A phenylalanine on one of the target's helices sits at the heart of this binding site, where side chains from all three CDR loops of a nanobody converge. The target is an HPt domain-containing protein from Sphingobacteriaceae. All structures and binding outcomes described here come from computation, and none has been measured.

Target sequence: MYTNFSQQNMKTKIFDVNLAYLNDIAGGSTEFIIDMIDIFIEQTPIYFTQLGEAIQQKDWKATADSAHKIKPTLAFVGADELKDMMSVIESNARKLVDLDTIEKDFLEINETCVLIYEGLAKAKQELLTKI

Starting nanobody: QVQLQESGGGLVQPGGSLRLSCAASGGTGDTILLSWVRQAPGEGREWVSSILVELDVAFYADSVKGRFTIARDNVKNTLYLLMDSLKSDDTAVYYCAKIDATPSDELKTHWGQGTQVTVSS

The two are predicted to dock like this:
Amino acid sequence: MYTNFSQQNMKTKIFDVNLAYLNDIAGGSTEFIIDMIDIFIEQTPIYFTQLGEAIQQKDWKATADSAHKIKPTLAFVGADELKDMMSVIESNARKLVDLDTIEKDFLEINETCVLIYEGLAKAKQELLTKI
Amino acid sequence: QVQLQESGGGLVQPGGSLRLSCAASGGTGDTILLSWVRQAPGEGREWVSSILVELDVAFYADSVKGRFTIARDNVKNTLYLLMDSLKSDDTAVYYCAKIDATPSDELKTHWGQGTQVTVSS
Repeated sequence: MYTNFSQQNMKTKIFDVNLAYLNDIAGGSTEFIIDMIDIFIEQTPIYFTQLGEAIQQKDWKATADSAHKIKPTLAFVGADELKDMMSVIESNARKLVDLDTIEKDFLEINETCVLIYEGLAKAKQELLTKI
Repeated sequence: QVQLQESGGGLVQPGGSLRLSCAASGGTGDTILLSWVRQAPGEGREWVSSILVELDVAFYADSVKGRFTIARDNVKNTLYLLMDSLKSDDTAVYYCAKIDATPSDELKTHWGQGTQVTVSS
């Protein structure tokens, strides 16, 4: 029960996505926000697969480059915690330090991102009821 | 100091075409998003089109799909908006916007001063 409670708290940690970064461009445009959500949900798994492959091959330059590419997309949807974790992976891979932690960190990011996909899908559905 | 300068606006008849350019200069860090946003007289800003640079994905507001094309020239550091089949509803000041990631991973939005597009018979 205690272990399940701890796991439940991690899994039910609310990742309320924050789309405020998009408001500068959106200007109230629901279309823009929905399109950004769709792009994130479609493209992010592809980039995570590329990053996972680089980690598995222990190609640390490719790991750092892949992590670097993903960060801005995470920032746009308000996933600042995932962006920060990705920054740690990028830095460790570029500096060739703490390499043994990179796979664990990646798996945690990947698991957490499922919650972000769920939050974005909910946000998109709410925006669609206002069109 | 990032500077954005739009050009290519003008007066055109319905059904005509224009190409807008946005020349970027200055700045450090990575370009993340490039956008065109327009504002008609008395209206709020309306998003037109964007490119997510790292993903190389272009996307458009429904009102301009099939008529407008956003493109980037990486060598000239210039963003374009190719506008075809223009309608009176497209009359607006068109602004380009650029979101950069600073070296400290902050997102910063930069705006141009705008170029006027007028579609009138």

Numbering is sequential along each chain and follows no antibody scheme. The central phenylalanine is target F76, initially surrounded by binder I32, L33, L52, I99 and L107. Target Y21, I25, F32, M36, I39, P72 and A75 extend the hydrophobic surface, while D24, E31, D35 and K71 contribute charges. Each variant is made from the template, meaning the best design so far, and compared with it.

## Variant 1: F59L

With F59L in CDR2, predicted affinity is higher. The original phenylalanine lies against target F32, D35, M36 and I39, whereas the smaller leucine keeps only D35 and I39. Elsewhere, binder W47 gains contact with target A26 and S29, and binder E54 forms a salt bridge with target K69. Removing the rigid ring may let the surrounding interface settle more closely, so a residue should be judged by its neighbors' contacts as well as its own. This variant becomes the template.

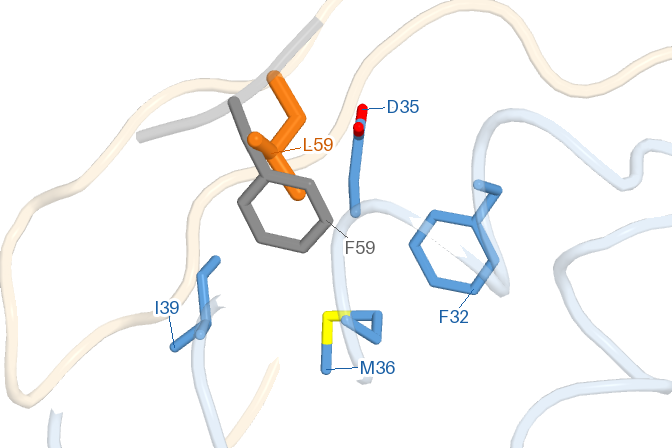
F59L beside target F32, D35, M36 and I39, with the old side chain in gray, the new one in orange and target residues in blue. Only one of the repeated predictions is pictured each time, with dashes for its possible hydrogen bonds; the discussion ignores those that don't recur across predictions.

## Variant 2: S35W

The CDR1 change S35W comes out behind in the prediction. Serine already touches target I25, and tryptophan keeps that contact while adding a hydrogen bond to the I25 backbone. Binder L33 and I99 gain contacts with target I25 and Y21, respectively, but binder W111 loses I25 and binder D105 loses target K83. The large indole probably crowds an occupied region, at a cost the hydrogen bond cannot repay. The template keeps S35.

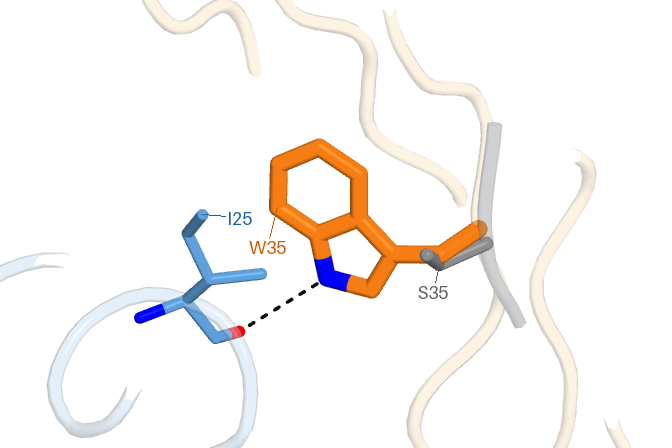
S35W next to target I25.

## Variant 3: A101W

The calculation favors A101W in CDR3. Alanine makes no lasting contact with the target, while tryptophan reaches target K71, P72, A75 and K83. Lysines have long hydrocarbon stems beneath their charges, and together with proline and alanine these can offer a good seat for a flat ring. Filling this unused surface appears to outweigh the packing lost between binder W47 and target S29, and between binder D105 and target K83. W101 is carried forward.

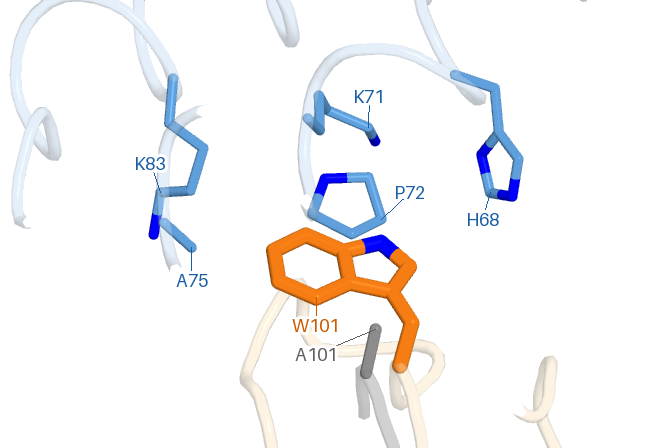
A101W among target H68, K71, P72, A75 and K83.

## Variant 4: L55V/V57I

Predicted affinity is essentially unchanged by L55V/V57I in CDR2. Valine at 55 rests against target Q43 as leucine does, and isoleucine at 57 turns a glancing contact with target I39 into a fuller one. Both changes exchange one aliphatic side chain for another without finding a new partner, which may be why the pair matters so little. Neither is kept.

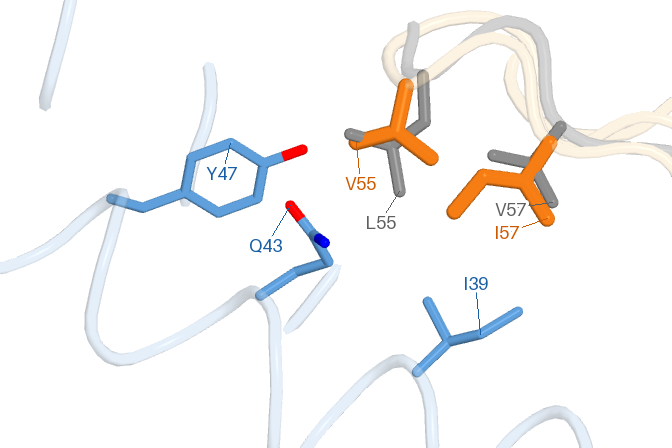
L55V/V57I with target I39, Q43 and Y47.

## Variant 5: L55E/T109D

The variant L55E/T109D, which alters CDR2 and CDR3, is predicted to bind more tightly. Glutamate at 55 retains leucine's contact with target Q43 and extends to target Y47, where it also forms a hydrogen bond. At 109, aspartate only grazes target Y21 and I25, just as threonine does. Binder L33 also gains target F76, and binder W47 regains target S29.

A carboxylate is a good acceptor for a tyrosine hydroxyl, so E55 offers a plausible explanation, but the paired changes cannot be credited separately. Both enter the template.

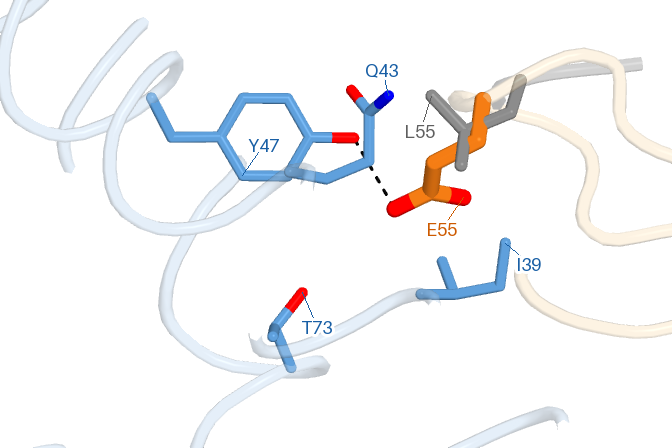
L55E near target I39, Q43, Y47 and T73.

## Variant 6: L107F

L107F in CDR3 comes out level with the template in the prediction. Leucine contacts target Y21, A75 and F76, and phenylalanine adds P72. However, binder L33 and I99 lose target F76, and binder W111 loses target I25. Binder D109 gains target Y21 but also comes near the like charge of target D24. The larger ring seems to redistribute packing with no net benefit, and L107 stays.

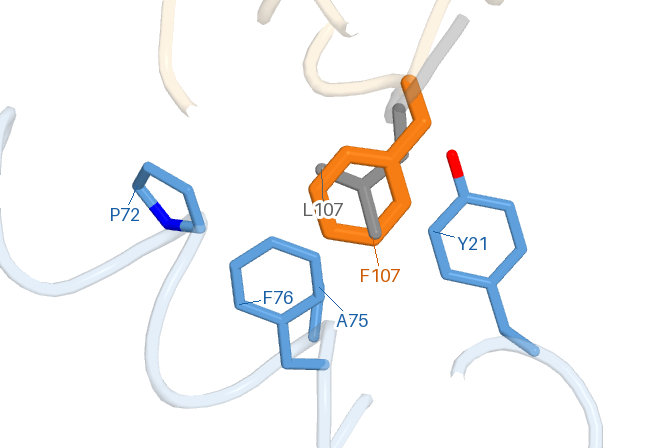
L107F with target Y21, P72, A75 and F76.

## Variant 7: L59H

Predicted affinity is far lower with L59H. In the current template, the leucine lies against target D35, while histidine contacts target I39 instead. Binder L52 also loses target M36, and binder E55 loses its packing against target Y47. A rigid, polar ring may fit poorly beside this partly hydrophobic helix face and unsettle the rest of CDR2. That reading also fits leucine's advantage over phenylalanine, another ring. L59 is retained.

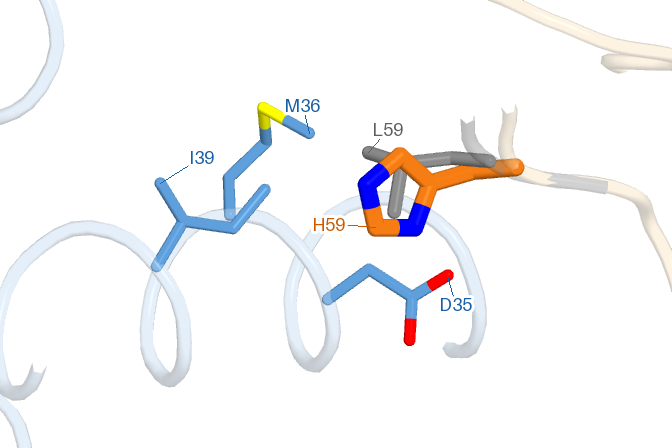
L59H beside target D35, M36 and I39.

## Variant 8: K108L

The CDR3 change K108L makes no appreciable difference to predicted binding. Both lysine and leucine merely brush target Y21. A hydrophobic side chain generally helps when binding buries it, and this position seems too peripheral for that. The template is unchanged.

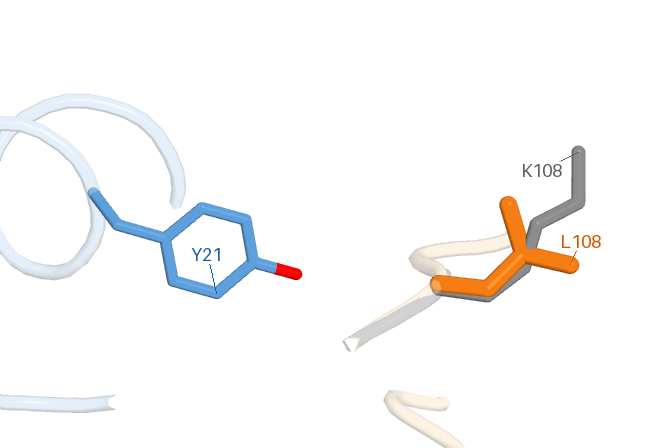
K108L near target Y21.

## Variant 9: E55M/W101K

E55M/W101K is strongly disfavored by the calculation. Methionine at 55 keeps contact with target Q43 and Y47 and adds I39, but lacks glutamate's hydrogen bond to Y47. Lysine at 101 gives up tryptophan's contacts with target K71, P72, A75 and K83 and brings a positive charge close to K71. Binder L33 also loses target F32, and the salt bridge from binder E54 to target K69 disappears.

Lost packing and charge repulsion at 101 would agree with the A101W result, although the share owed to each change is unknown. Both are discarded.

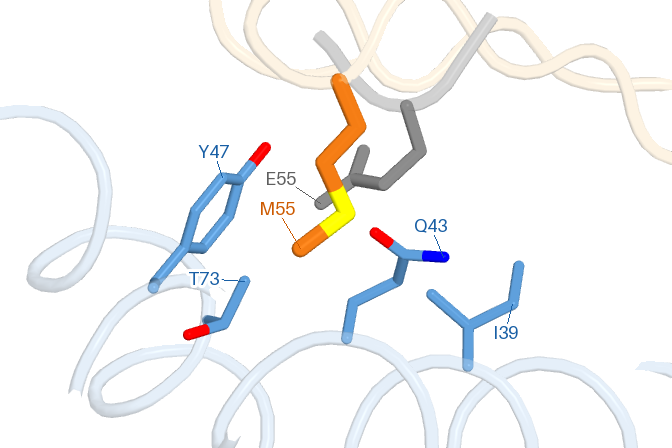
E55M with target I39, Q43, Y47 and T73.

## Variant 10: E54D

With E54D in CDR2, the nanobody is predicted to bind about as well as before. Glutamate lies along target K69 and forms a salt bridge with it, whereas the shorter aspartate only skims target Y47. The contacts alone would suggest a loss. Exposed salt bridges often contribute little because water competes for both charges, which may apply here. E54 remains.

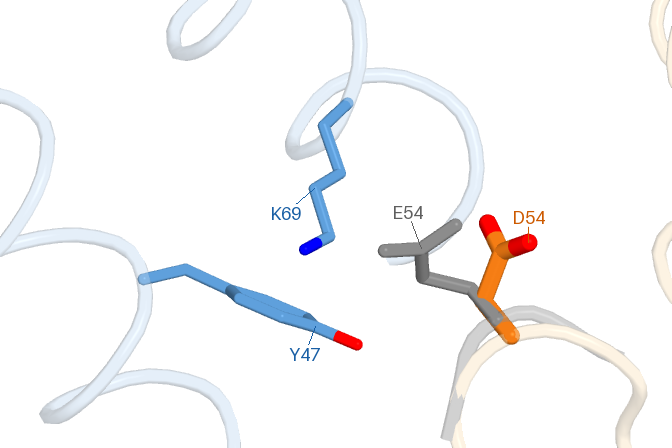
E54D near target Y47 and K69.

## Variant 11: I32P

The calculation is roughly indifferent to I32P in CDR1. Isoleucine touches target P72 and F76, while proline keeps only P72, and binder L33 loses target F32. Binder D105 gives up packing against target K71 and gains a salt bridge with target K83, though near the like charge of target D84. Binder D109 gains target Y21. These scattered gains and losses may cancel, and the template keeps I32.

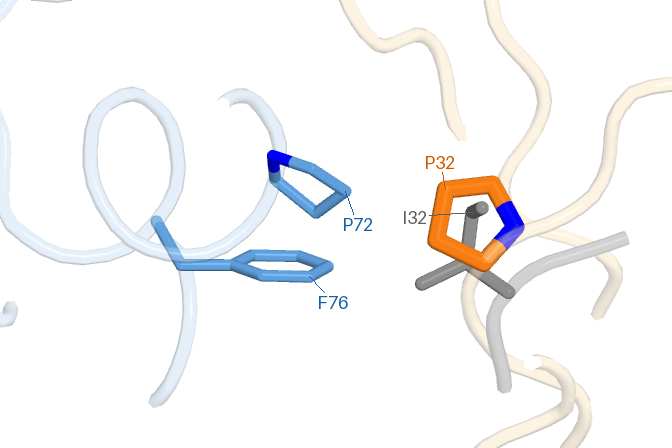
I32P beside target P72 and F76.

## Variant 12: S50R/I99P

S50R/I99P, in CDR2 and CDR3, comes out far behind in the prediction. Serine at 50 hardly reaches target F32, whereas arginine contacts F32 and I25 and hydrogen-bonds to the I25 backbone. Proline at 99 surrenders isoleucine's packing against target Y21, I25 and F76, leaving only a faint touch on Y21. Binder L33 loses target F32, and binder W47 loses target A26 and E31.

New contacts elsewhere, including a salt bridge from binder D105 to target K83, do not compensate. Proline may hollow out the hydrophobic center or distort CDR3, and arginine may be costly to bury. Either could be responsible, and neither is kept.

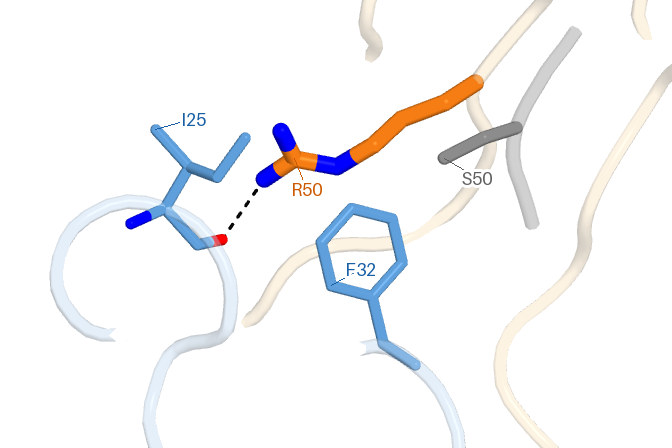
S50R next to target I25 and F32.

## Variant 13: L59H/D105E

The L59H/D105E variant is predicted to bind much more weakly. This time histidine keeps leucine's contact with target D35, hydrogen-bonds to it and touches target I39. Glutamate at 105 preserves the salt bridge to target K71 and the hydrogen bond to target S87, but loses the backbone hydrogen bond with target K83 and approaches the negative charge of target E90. Binder E54 and E55 lose packing against target K69 and Y47, respectively.

Since L59H alone causes a large drop, it could account for this one, leaving the effect of D105E uncertain. The template stands.

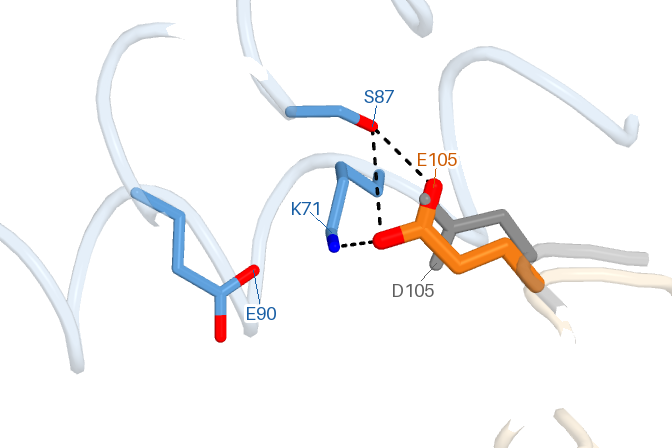
D105E with target K71, S87 and E90.

## Variant 14: I32M/D109Y

Predicted affinity is lower for I32M/D109Y. Methionine at 32 contacts target P72 and F76 as isoleucine does. Tyrosine at 109 replaces a barely engaged aspartate, lying against target Y21, D24 and I25 and hydrogen-bonding to the Y21 backbone. Meanwhile, binder L33 loses target F76 and binder W111 loses target I25. As with S35W, added bulk near I25 may displace useful packing, although the methionine could also contribute. Both changes are dropped.

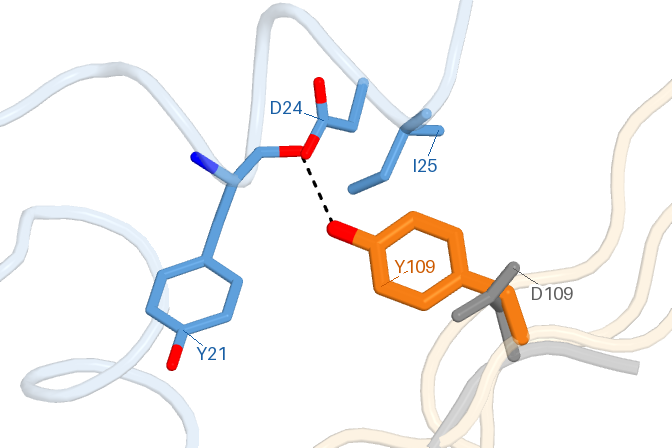
D109Y beside target Y21, D24 and I25.

## Variant 15: E55D/D109S

The calculation disfavors E55D/D109S. Aspartate at 55 keeps the hydrogen bond to target Y47 but loses glutamate's packing against Q43 and Y47. Serine at 109 loses even the light touch on target Y21 and I25. Binder L33 gains target I25, while binder W47 loses target S29. Glutamate's length may matter because it permits packing and hydrogen bonding together, but a role for the charge at 109 cannot be excluded. The template keeps E55 and D109.

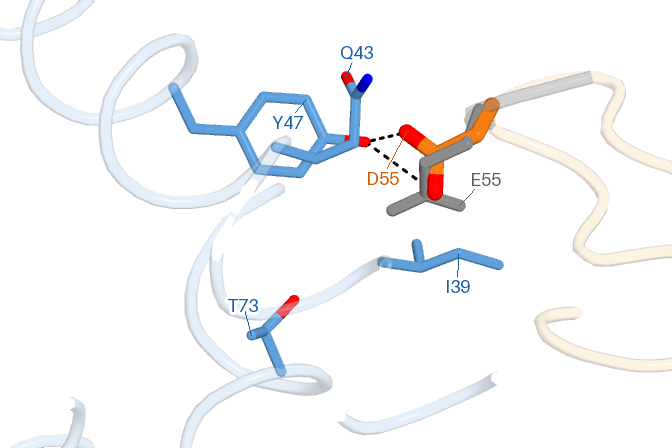
E55D near target I39, Q43, Y47 and T73.

## What the target wants

The best design overall is variant 5, which carries L55E/F59L/A101W/T109D relative to the start. Its predicted affinity is far higher than that of the starting nanobody, and its interface is modelled with confidence.

Final nanobody: QVQLQESGGGLVQPGGSLRLSCAASGGTGDTILLSWVRQAPGEGREWVSSILVEEDVALYADSVKGRFTIARDNVKNTLYLLMDSLKSDDTAVYYCAKIDWTPSDELKDHWGQGTQVTVSS

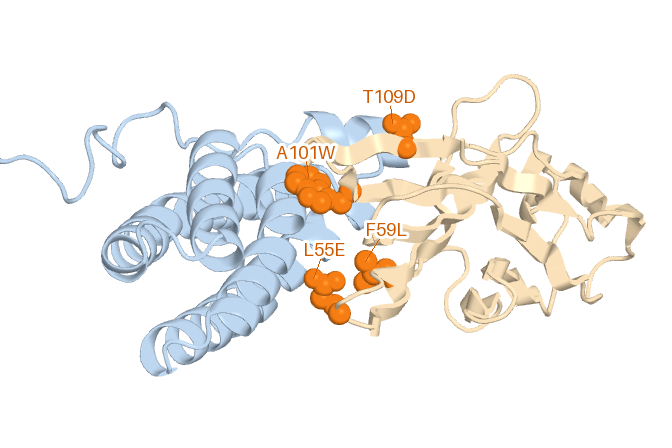
The final complex, with the target in pale blue, the binder in pale orange and side chains that differ from the start as orange spheres.

The predictions favor a hydrophobic center in which binder I32, L33, I99 and L107 surround target F76. Binder W47, L52, V57 and W111 extend this coverage over target I25, F32, M36 and I39. The clearest individual preferences are for leucine over phenylalanine or histidine at binder position 59, and for tryptophan at 101, spread across target K71, P72, A75 and K83.

At the polar margins, the favored design pairs binder E55 with target Y47 and binder D105 with target K71 and S87, although the evidence for E55, like that for D109, comes only from paired changes. Binder positions 32, 54, 107 and 108 tolerate the single changes tried without a predicted gain.

The predictions argue against histidine at binder position 59 and tryptophan at 35. With less certainty about the individual changes, they also disfavor a positive charge at 101, arginine at 50 combined with proline at 99, and a bulky ring at 109. Added size is favored where it fills vacant surface, and brings no predicted benefit where it displaces neighbors already packed around target I25 and F76.